# Editing an antibody against a RidA family protein

A phenylalanine stands out from a helix of this RidA family protein, with charged and polar side chains nearby. That surface is the target for an antibody Fv, which is edited here one variant at a time. All structures and binding outcomes below come from computer prediction, and none has been measured.

Target sequence: MTHALINPDGLHDPVPFGYSHTAVVPAGTELVLIAGQYGSGPDGAVVSTDFTEQVKQAFFNVGVALAAHGLDLGHVVQLRTYVVNHDVSKLGPIAEAVREGWGANPPTQTLIGVASLAAPDVLFEVEALAARP

Starting design: VH: EVQLVESGGGLVKPGGSLKLSCAASGFDFDKARMSWVRQSPEKRLEWVATIGADGSFTYYPDSVKGRFTISRDNAKNTLYLQMSSLRSDDTAIYYCTRHVYYGFILGYWGQGTILTVSS VL: DIVVTQSPKFMSTSAGDRVSITCKARQDIYIYLNWYQQKPGQSPKLLIYRASYRATGVPDRFTGSGSGTDFTLTISSVQSEDVADYFCQQDRNKTVTFGAGTKLELK

Backbone model:
Amino acid sequence: MTHALINPDGLHDPVPFGYSHTAVVPAGTELVLIAGQYGSGPDGAVVSTDFTEQVKQAFFNVGVALAAHGLDLGHVVQLRTYVVNHDVSKLGPIAEAVREGWGANPPTQTLIGVASLAAPDVLFEVEALAARP
Amino acid sequence: EVQLVESGGGLVKPGGSLKLSCAASGFDFDKARMSWVRQSPEKRLEWVATIGADGSFTYYPDSVKGRFTISRDNAKNTLYLQMSSLRSDDTAIYYCTRHVYYGFILGYWGQGTILTVSS
Amino acid sequence: DIVVTQSPKFMSTSAGDRVSITCKARQDIYIYLNWYQQKPGQSPKLLIYRASYRATGVPDRFTGSGSGTDFTLTISSVQSEDVADYFCQQDRNKTVTFGAGTKLELK
Repeated sequence: MTHALINPDGLHDPVPFGYSHTAVVPAGTELVLIAGQYGSGPDGAVVSTDFTEQVKQAFFNVGVALAAHGLDLGHVVQLRTYVVNHDVSKLGPIAEAVREGWGANPPTQTLIGVASLAAPDVLFEVEALAARP
Repeated sequence: EVQLVESGGGLVKPGGSLKLSCAASGFDFDKARMSWVRQSPEKRLEWVATIGADGSFTYYPDSVKGRFTISRDNAKNTLYLQMSSLRSDDTAIYYCTRHVYYGFILGYWGQGTILTVSS
Repeated sequence: DIVVTQSPKFMSTSAGDRVSITCKARQDIYIYLNWYQQKPGQSPKLLIYRASYRATGVPDRFTGSGSGTDFTLTISSVQSEDVADYFCQQDRNKTVTFGAGTKLELK
């Protein structure tokens, strides 16, 4: 195990919300930084106008980026999610995508509502930090 | 290179039990989601069980739920399938598989181990 | 469960021919469809994922296309090593189902 997830007793239980409070990465661990991924297809255009489909494709693209370095979803220690015009209806699709990828031991995460992303049809973006043991 | 080697198949009578093993190497086993998929004598493929990288979640189709248990020992790089209440229609080749990317995409498959359920 | 139906079940062709295998889903699965190749005496091998992405090491003659309910695997110029069974598999929801397979042979 290259990193440990710790949820201190003094903080609320974050796992039902799709994240962990802290991750410890040992000294000397190689870090793989993954630029923000949006719901792009091979030509760079978004694959759908639907928010949930863009979320699924963005996480798929994180998986492709990991695979280029011989890594799997379990190597991710931190996520940052960016949601255009965030409201509470967006939480469910994101939490389900994280649960599908990581189950009961999700990475740390910050969700950030933004006015827009790089293009007007991009509704969601996720960046990741991974640790290679 | 990624290697998945199944073992533990054999001949079992209906109602019997058997535990399959899959030895994994060439990747960080404890970081990867794994599944069992079986192939009937008619060559039909059927998903049997999925387990998360840390073992925190498992999924089963209704056809095996309650009879089969997927598990993993990450210290030994080994995936398991405990099968009980076996029926003749459980006869198949059982493949150990490693997921890739995101979702249910089976990038690597073992050679399979044969289970025959017959009286 | 989302049923996927492959056609044809069996195909006999000549080397160099262009062939297509179809997979139809009973309901919209968007692009959540994968293709596997199983050569005689071997285990299945990932060929195409997410409808159109080629797996590592898969030759350019294999292309996947489609979305929604209708998907196609095309082999632009069949080679002798392409003799195999081909399976589609969907994973749109938490259910996972495979097509019944298509056997490709050379004349």

Numbering runs sequentially along each chain. Binder residues are marked heavy or light, and all other residues belong to the target. Each variant is built on, and compared with, the incumbent: the best design so far.

## Heavy K31->A + heavy A32->S + heavy F57->D + light Y30->S

Q: What happens when these positions in CDR-H1, CDR-H2 and CDR-L1 change together?

A: The variant ranks better and becomes the incumbent. Heavy S32 hydrogen-bonds to D72, which the alanine only grazed. Heavy A31 keeps the lysine's packing on G74 and H75 and its backbone bond to G74. Heavy D57 still rests on G103 and adds a hydrogen bond to the A104 backbone. Light S30 trades the tyrosine's packing and its bond to V47 for a hydrogen bond to E53. Small polar groups may suit these edges of the site, though no edit can be credited alone.

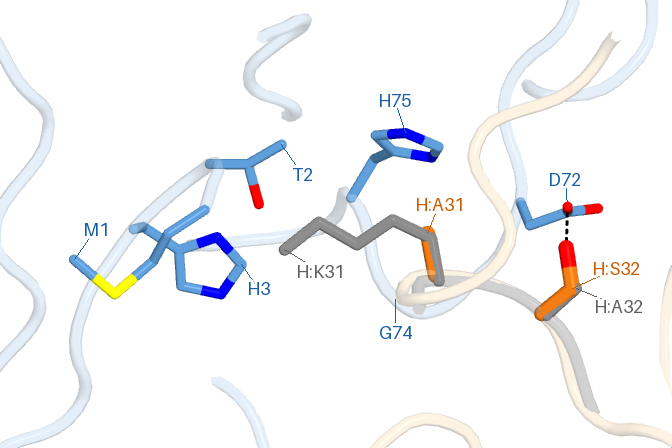
Heavy K31->A + heavy A32->S near target D72, G74 and H75, with old side chains gray, new ones orange and target residues blue. Only one of the repeated predictions is pictured each time, with dashes for its possible hydrogen bonds; the discussion ignores those that don't recur across predictions.

## Heavy R33->D

Q: What does reversing this CDR-H1 charge do?

A: The ranking hardly moves, so the incumbent stays. Heavy R33 forms a salt bridge with E100, whereas the aspartate scarcely reaches it. Elsewhere, heavy D57 pairs with R99 and heavy D54 bonds to the backbone of A104 and N105, while heavy A31 loses its bond to G74. The gains may offset the losses.

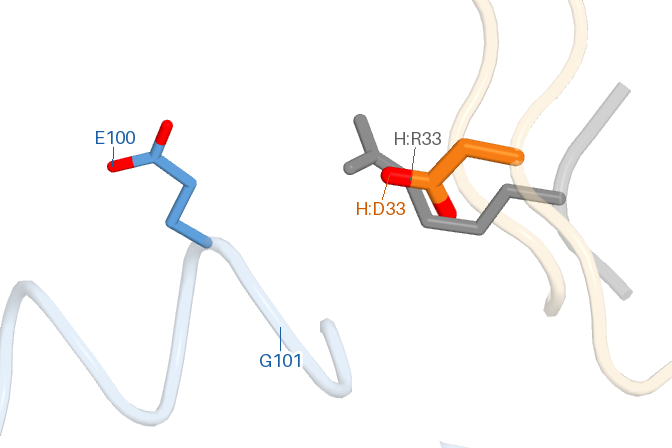
Heavy R33->D beside target E100 and G101.

## Light I31->N

Q: How does an amide compare with isoleucine in CDR-L1?

A: It ranks better, and the edit is carried forward. Both side chains only brush Q57, so local contacts do not explain the gain. Asparagine plausibly suits this polar, exposed spot, and a salt bridge also appears between heavy D57 and R99.

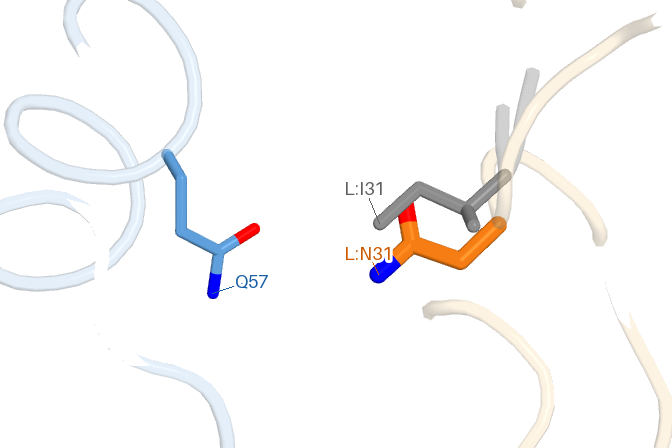
Light I31->N beside target Q57.

## Light R92->K + light K94->D

Q: What follows from changing both of these basic residues in CDR-L3?

A: The variant ranks about level with the incumbent and is set aside. Light K92 keeps the salt bridge to E53 without the arginine's close approach to the positive K56. Light D94 gives up the lysine's bridges to E96 and E100, and heavy D57 loses R99. Those bridges appear dispensable here.

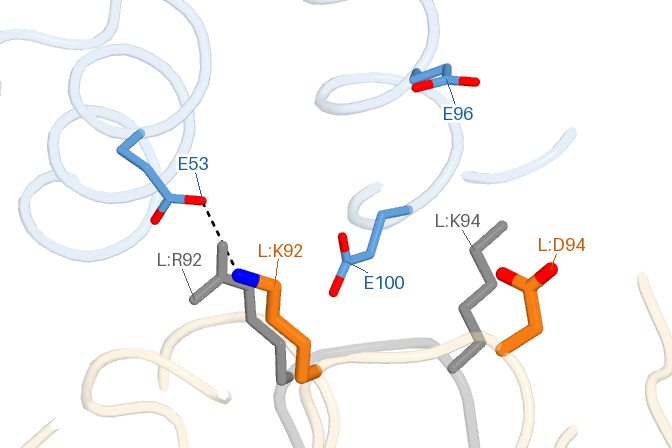
Light R92->K + light K94->D with target E53, E96 and E100.

## Light R92->K

Q: And if light R92->K is made alone?

A: Again the ranking is essentially unchanged, and the incumbent remains. Lysine pairs with E53 and avoids K56, while light Y32 gains packing on E53 and light R50 bonds to Q57. Either basic side chain seems to serve this glutamate.

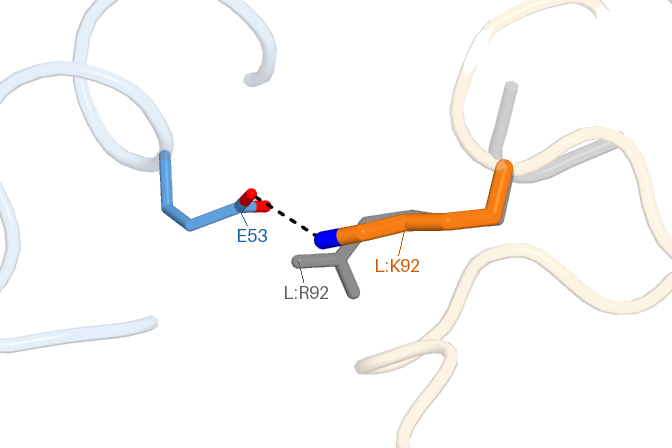
Light R92->K facing target E53.

## Heavy S32->T + heavy S56->Y + heavy R98->H + heavy Y102->R

Q: How does the design respond to edits across the heavy CDRs?

A: It ranks far worse, and no reliable pose is predicted. In the incumbent, heavy S32 and heavy R98 hold D72, and heavy S56 bonds to the A104 backbone. Heavy Y102 lies against F59, F60, A97, E100 and G101, bonding to the A97 backbone. Arginine probably fits that partly aromatic pocket poorly, and histidine is a weaker partner for D72, but the effects cannot be separated.

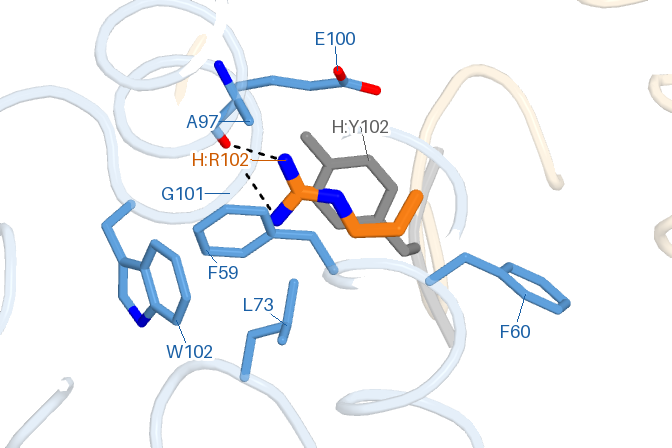
Heavy Y102->R among target F59, F60, L73, A97, E100 and G101.

## Heavy R33->S + heavy Y101->G + heavy G103->F + light S30->A

Q: What if an aromatic ring shifts along CDR-H3 while CDR-H1 and CDR-L1 also change?

A: This variant ranks far worse too, with no dependable placement on the target. Glycine removes the heavy Y101 ring that covers F60, G63, V64 and A67, and phenylalanine adds bulk where heavy G103 skims E100. Either could disrupt the loop's fit. Heavy R33 also forfeits its bridge to E100, though that was tolerated earlier, and light S30 had little contact to lose.

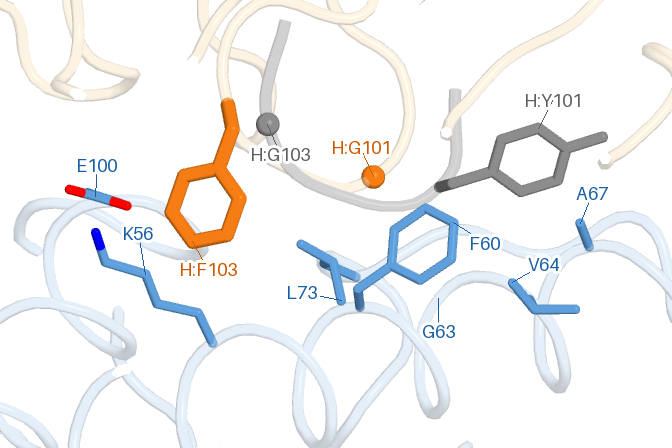
Heavy Y101->G + heavy G103->F near target F60, G63, V64, A67 and E100.

## Heavy R98->E + light R50->K

Q: How does a charge reversal in CDR-H3 fare alongside a lysine in CDR-L2?

A: The pair ranks far below the incumbent. Heavy E98 replaces the salt bridge to D72 with a negative charge close to that aspartate, and heavy A31 loses its bond to G74. Light K50 packs on F60 as the arginine does. Repulsion at D72 is the likelier cause, although neither edit is tested alone.

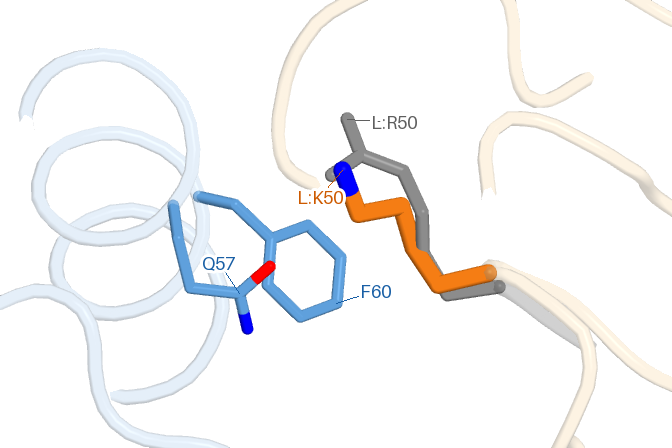
Light R50->K beside target Q57 and F60.

## Heavy D30->F + heavy A31->D + heavy Y102->W + light N31->H

Q: What comes of new rings in CDR-H1, CDR-H3 and CDR-L1, with an acid at heavy 31?

A: The result ranks far worse and yields no trustworthy pose. In the incumbent, heavy D30 bonds to the M1 backbone, heavy A31 rests on G74 and H75, and light N31 just reaches Q57. Tryptophan is bulkier than heavy Y102 and lacks its hydroxyl, so it may not fit between F59, F60 and A97. The other edits could share the blame.

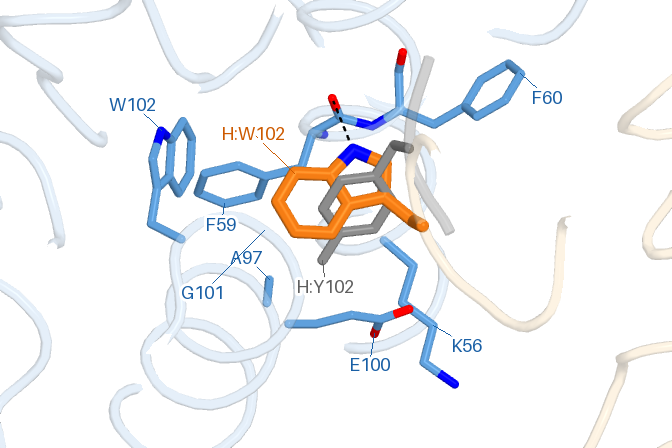
Heavy Y102->W among target F59, F60, A97, E100 and G101.

## Heavy R33->D + light R92->K

Q: What do these previously tried edits do in combination?

A: Together they rank better and form the new incumbent, although each was neutral when tried alone. Heavy D33 gives up the E100 bridge, and light K92 holds E53 while staying clear of K56. Heavy D54 gains a bond to the A104 backbone, light R50 bonds to Q57, and light K94 packs on E100. Heavy A31 loses its G74 bond and H75 packing. Small adjustments may add up, but the contacts offer no clear explanation.

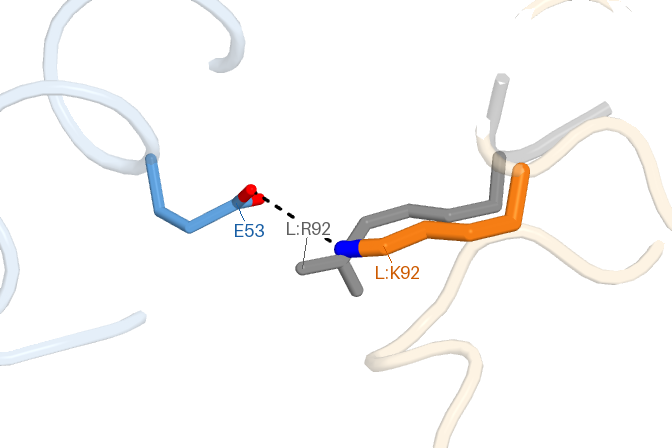
Light R92->K next to target E53.

## Heavy D28->S + heavy D30->G + heavy A31->F + light R50->N

Q: How does a remodelled CDR-H1 perform with an asparagine in CDR-L2?

A: It ranks far worse. Heavy F31 spreads over H3, G74, H75 and P133, but heavy S28 loses the hydrogen bond to H75 and heavy G30 lets go of M1. Light N50 still touches F60 without bonding to Q57, and light K92 loses E53. The added packing apparently cannot make up for the missing polar contacts.

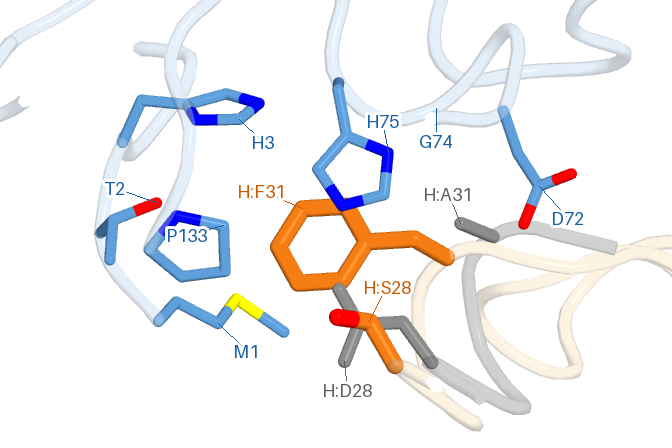
Heavy A31->F + heavy D28->S near target M1, H3, G74, H75 and P133.

## Heavy H99->N + light S30->G

Q: What is the effect of smaller residues at these CDR-H3 and CDR-L1 positions?

A: The variant ranks better and takes over as incumbent. Heavy 99 has no lasting target contact before or after, and light G30 drops the serine's faint touch on E53. Light N31 now bonds to Q57 in place of light R50. The benefit may lie in loop shape, since direct contacts do not account for it.

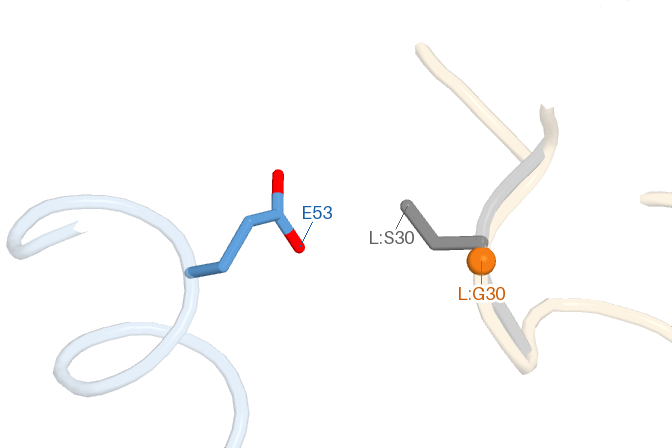
Light S30->G near target E53.

## Heavy Y101->L

Q: How does leucine compare with this CDR-H3 tyrosine?

A: Leucine ranks far worse, leaving no confident model of the complex. Heavy Y101 lies across F60, G63, V64 and A67, where the small glycine and alanine leave room for a flat ring. Leucine is hydrophobic but shorter and branched, and probably cannot cover that patch. Here the loss traces to a single edit.

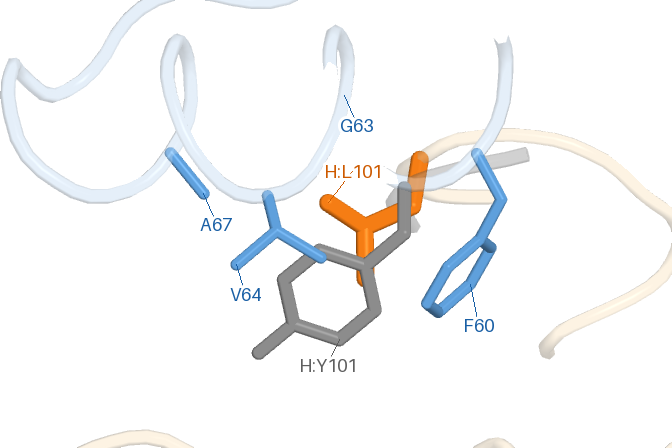
Heavy Y101->L against target F60, G63, V64 and A67.

## Heavy S56->D + light Y53->F

Q: What happens when CDR-H2 and CDR-L2 each lose a hydroxyl?

A: The design ranks far worse. Light F53 keeps P42 but loses the tyrosine's bond to Q57 and its packing on F60. Heavy D56 bonds to N105 instead of the A104 backbone, and heavy D54 loses its backbone bonds to both. The light Y53 hydroxyl may position its ring, though the rearranged CDR-H2 could matter as much.

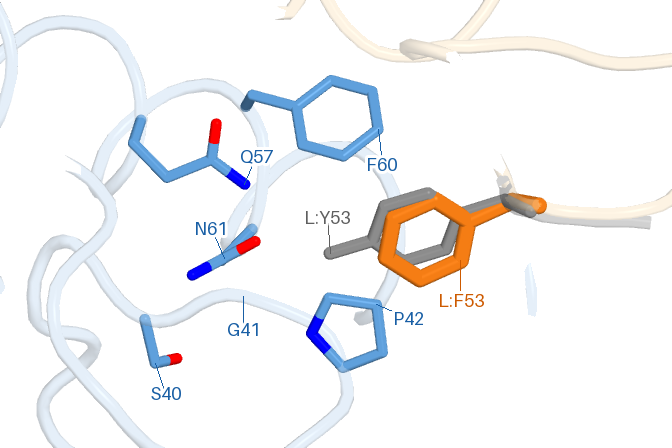
Light Y53->F near target P42, Q57 and F60.

## Heavy D28->F + light Y49->R

Q: How does adding a ring in CDR-H1 and removing one from the light framework turn out?

A: The exchange ranks far worse. Heavy F28 packs on H75 and P133 but cannot make the aspartate's hydrogen bond to H75, and heavy D54 loses its bond to the N105 backbone. Light R49 still meets F60, perhaps less snugly than tyrosine. Either edit could be responsible.

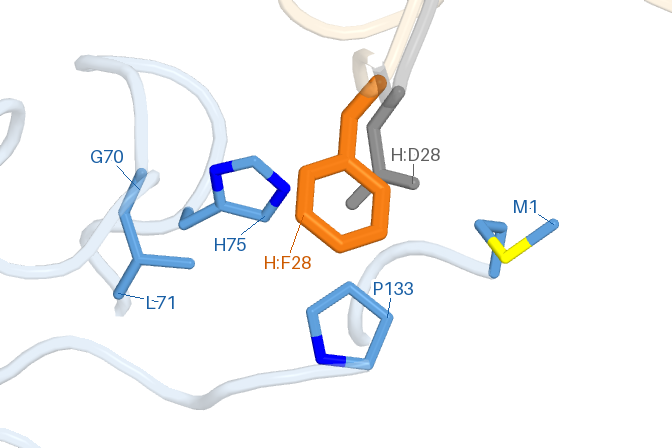
Heavy D28->F beside target H75 and P133.

## Heavy D28->E + heavy A31->Q + heavy Y101->L + heavy Y102->F

Q: What about longer CDR-H1 side chains with hydroxyl-free residues in CDR-H3?

A: They rank far worse than the incumbent. Heavy L101 reaches F60 and G63 but misses V64 and A67. Heavy F102 keeps most of the tyrosine's packing but lacks its bond to the A97 backbone. Heavy E28 loses H75, heavy Q31 only grazes G74 and M1, and heavy S32 releases D72. Because the leucine is damaging alone, the cost of the other edits is uncertain.

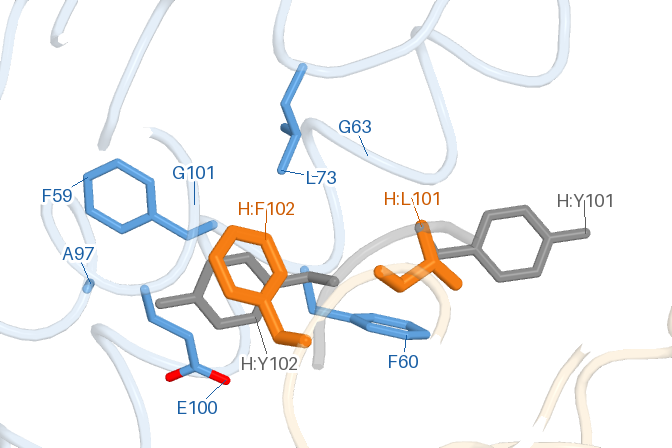
Heavy Y102->F + heavy Y101->L against target F59, F60, G63, L73, A97 and E100.

## Heavy Y102->E + light S52->W

Q: What results from an acid in CDR-H3 and a tryptophan in CDR-L2?

A: The variant ranks far worse, and the prediction settles on no convincing pose. Glutamate removes the heavy Y102 ring from F59, F60 and L73 and could bring negative charge near E100. Tryptophan may also crowd P42, which light S52 only brushes.

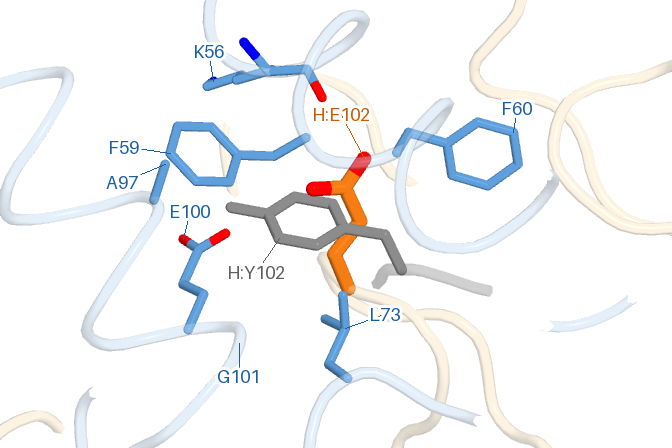
Heavy Y102->E among target K56, F59, F60, L73, A97 and E100.

## The final design

The best design carries heavy K31->A + heavy A32->S + heavy R33->D + heavy F57->D + heavy H99->N + light Y30->G + light I31->N + light R92->K. It ranks far better than the start, and its interface is predicted with confidence.

Final sequence: VH: EVQLVESGGGLVKPGGSLKLSCAASGFDFDASDMSWVRQSPEKRLEWVATIGADGSDTYYPDSVKGRFTISRDNAKNTLYLQMSSLRSDDTAIYYCTRNVYYGFILGYWGQGTILTVSS VL: DIVVTQSPKFMSTSAGDRVSITCKARQDIGNYLNWYQQKPGQSPKLLIYRASYRATGVPDRFTGSGSGTDFTLTISSVQSEDVADYFCQQDKNKTVTFGAGTKLELK

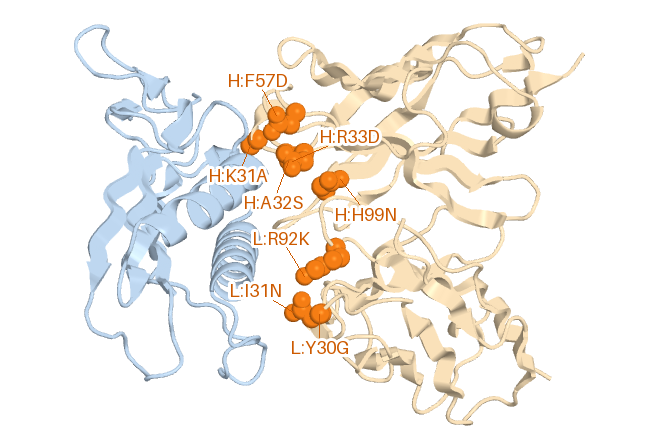
The final complex, with the target pale blue, the binder pale orange and side chains that differ from the start as orange spheres.

## What this target wants

The predictions favor an aromatic core around F60. Heavy Y101 covers the patch from F60 to A67, while heavy Y102 packs on F59, F60 and L73 and bonds to the A97 backbone. Heavy I105, light Y49, light R50 and light Y53 complete the enclosure. Tyrosine is preferred over leucine at heavy 101, and every variant replacing heavy Y102 ranks far worse, though always with other edits present.

Around that core, the models favor matched polar partners: heavy R98 and heavy S32 for D72, heavy D28 for H75, and heavy D57 for R99. Heavy D54 and heavy S56 bond to the loop containing A104 and N105. On the light side, light N31 and light Y53 meet Q57, while light Y32 and a basic residue at light 92 meet E53. The salt bridges from heavy 33 and light 94 appear optional.

The predictions argue against shrinking the central rings, placing an acid beside D72, or trading hydrogen bonds at the rim for bulky packing. The gains come with smaller, mostly polar residues around an intact aromatic core.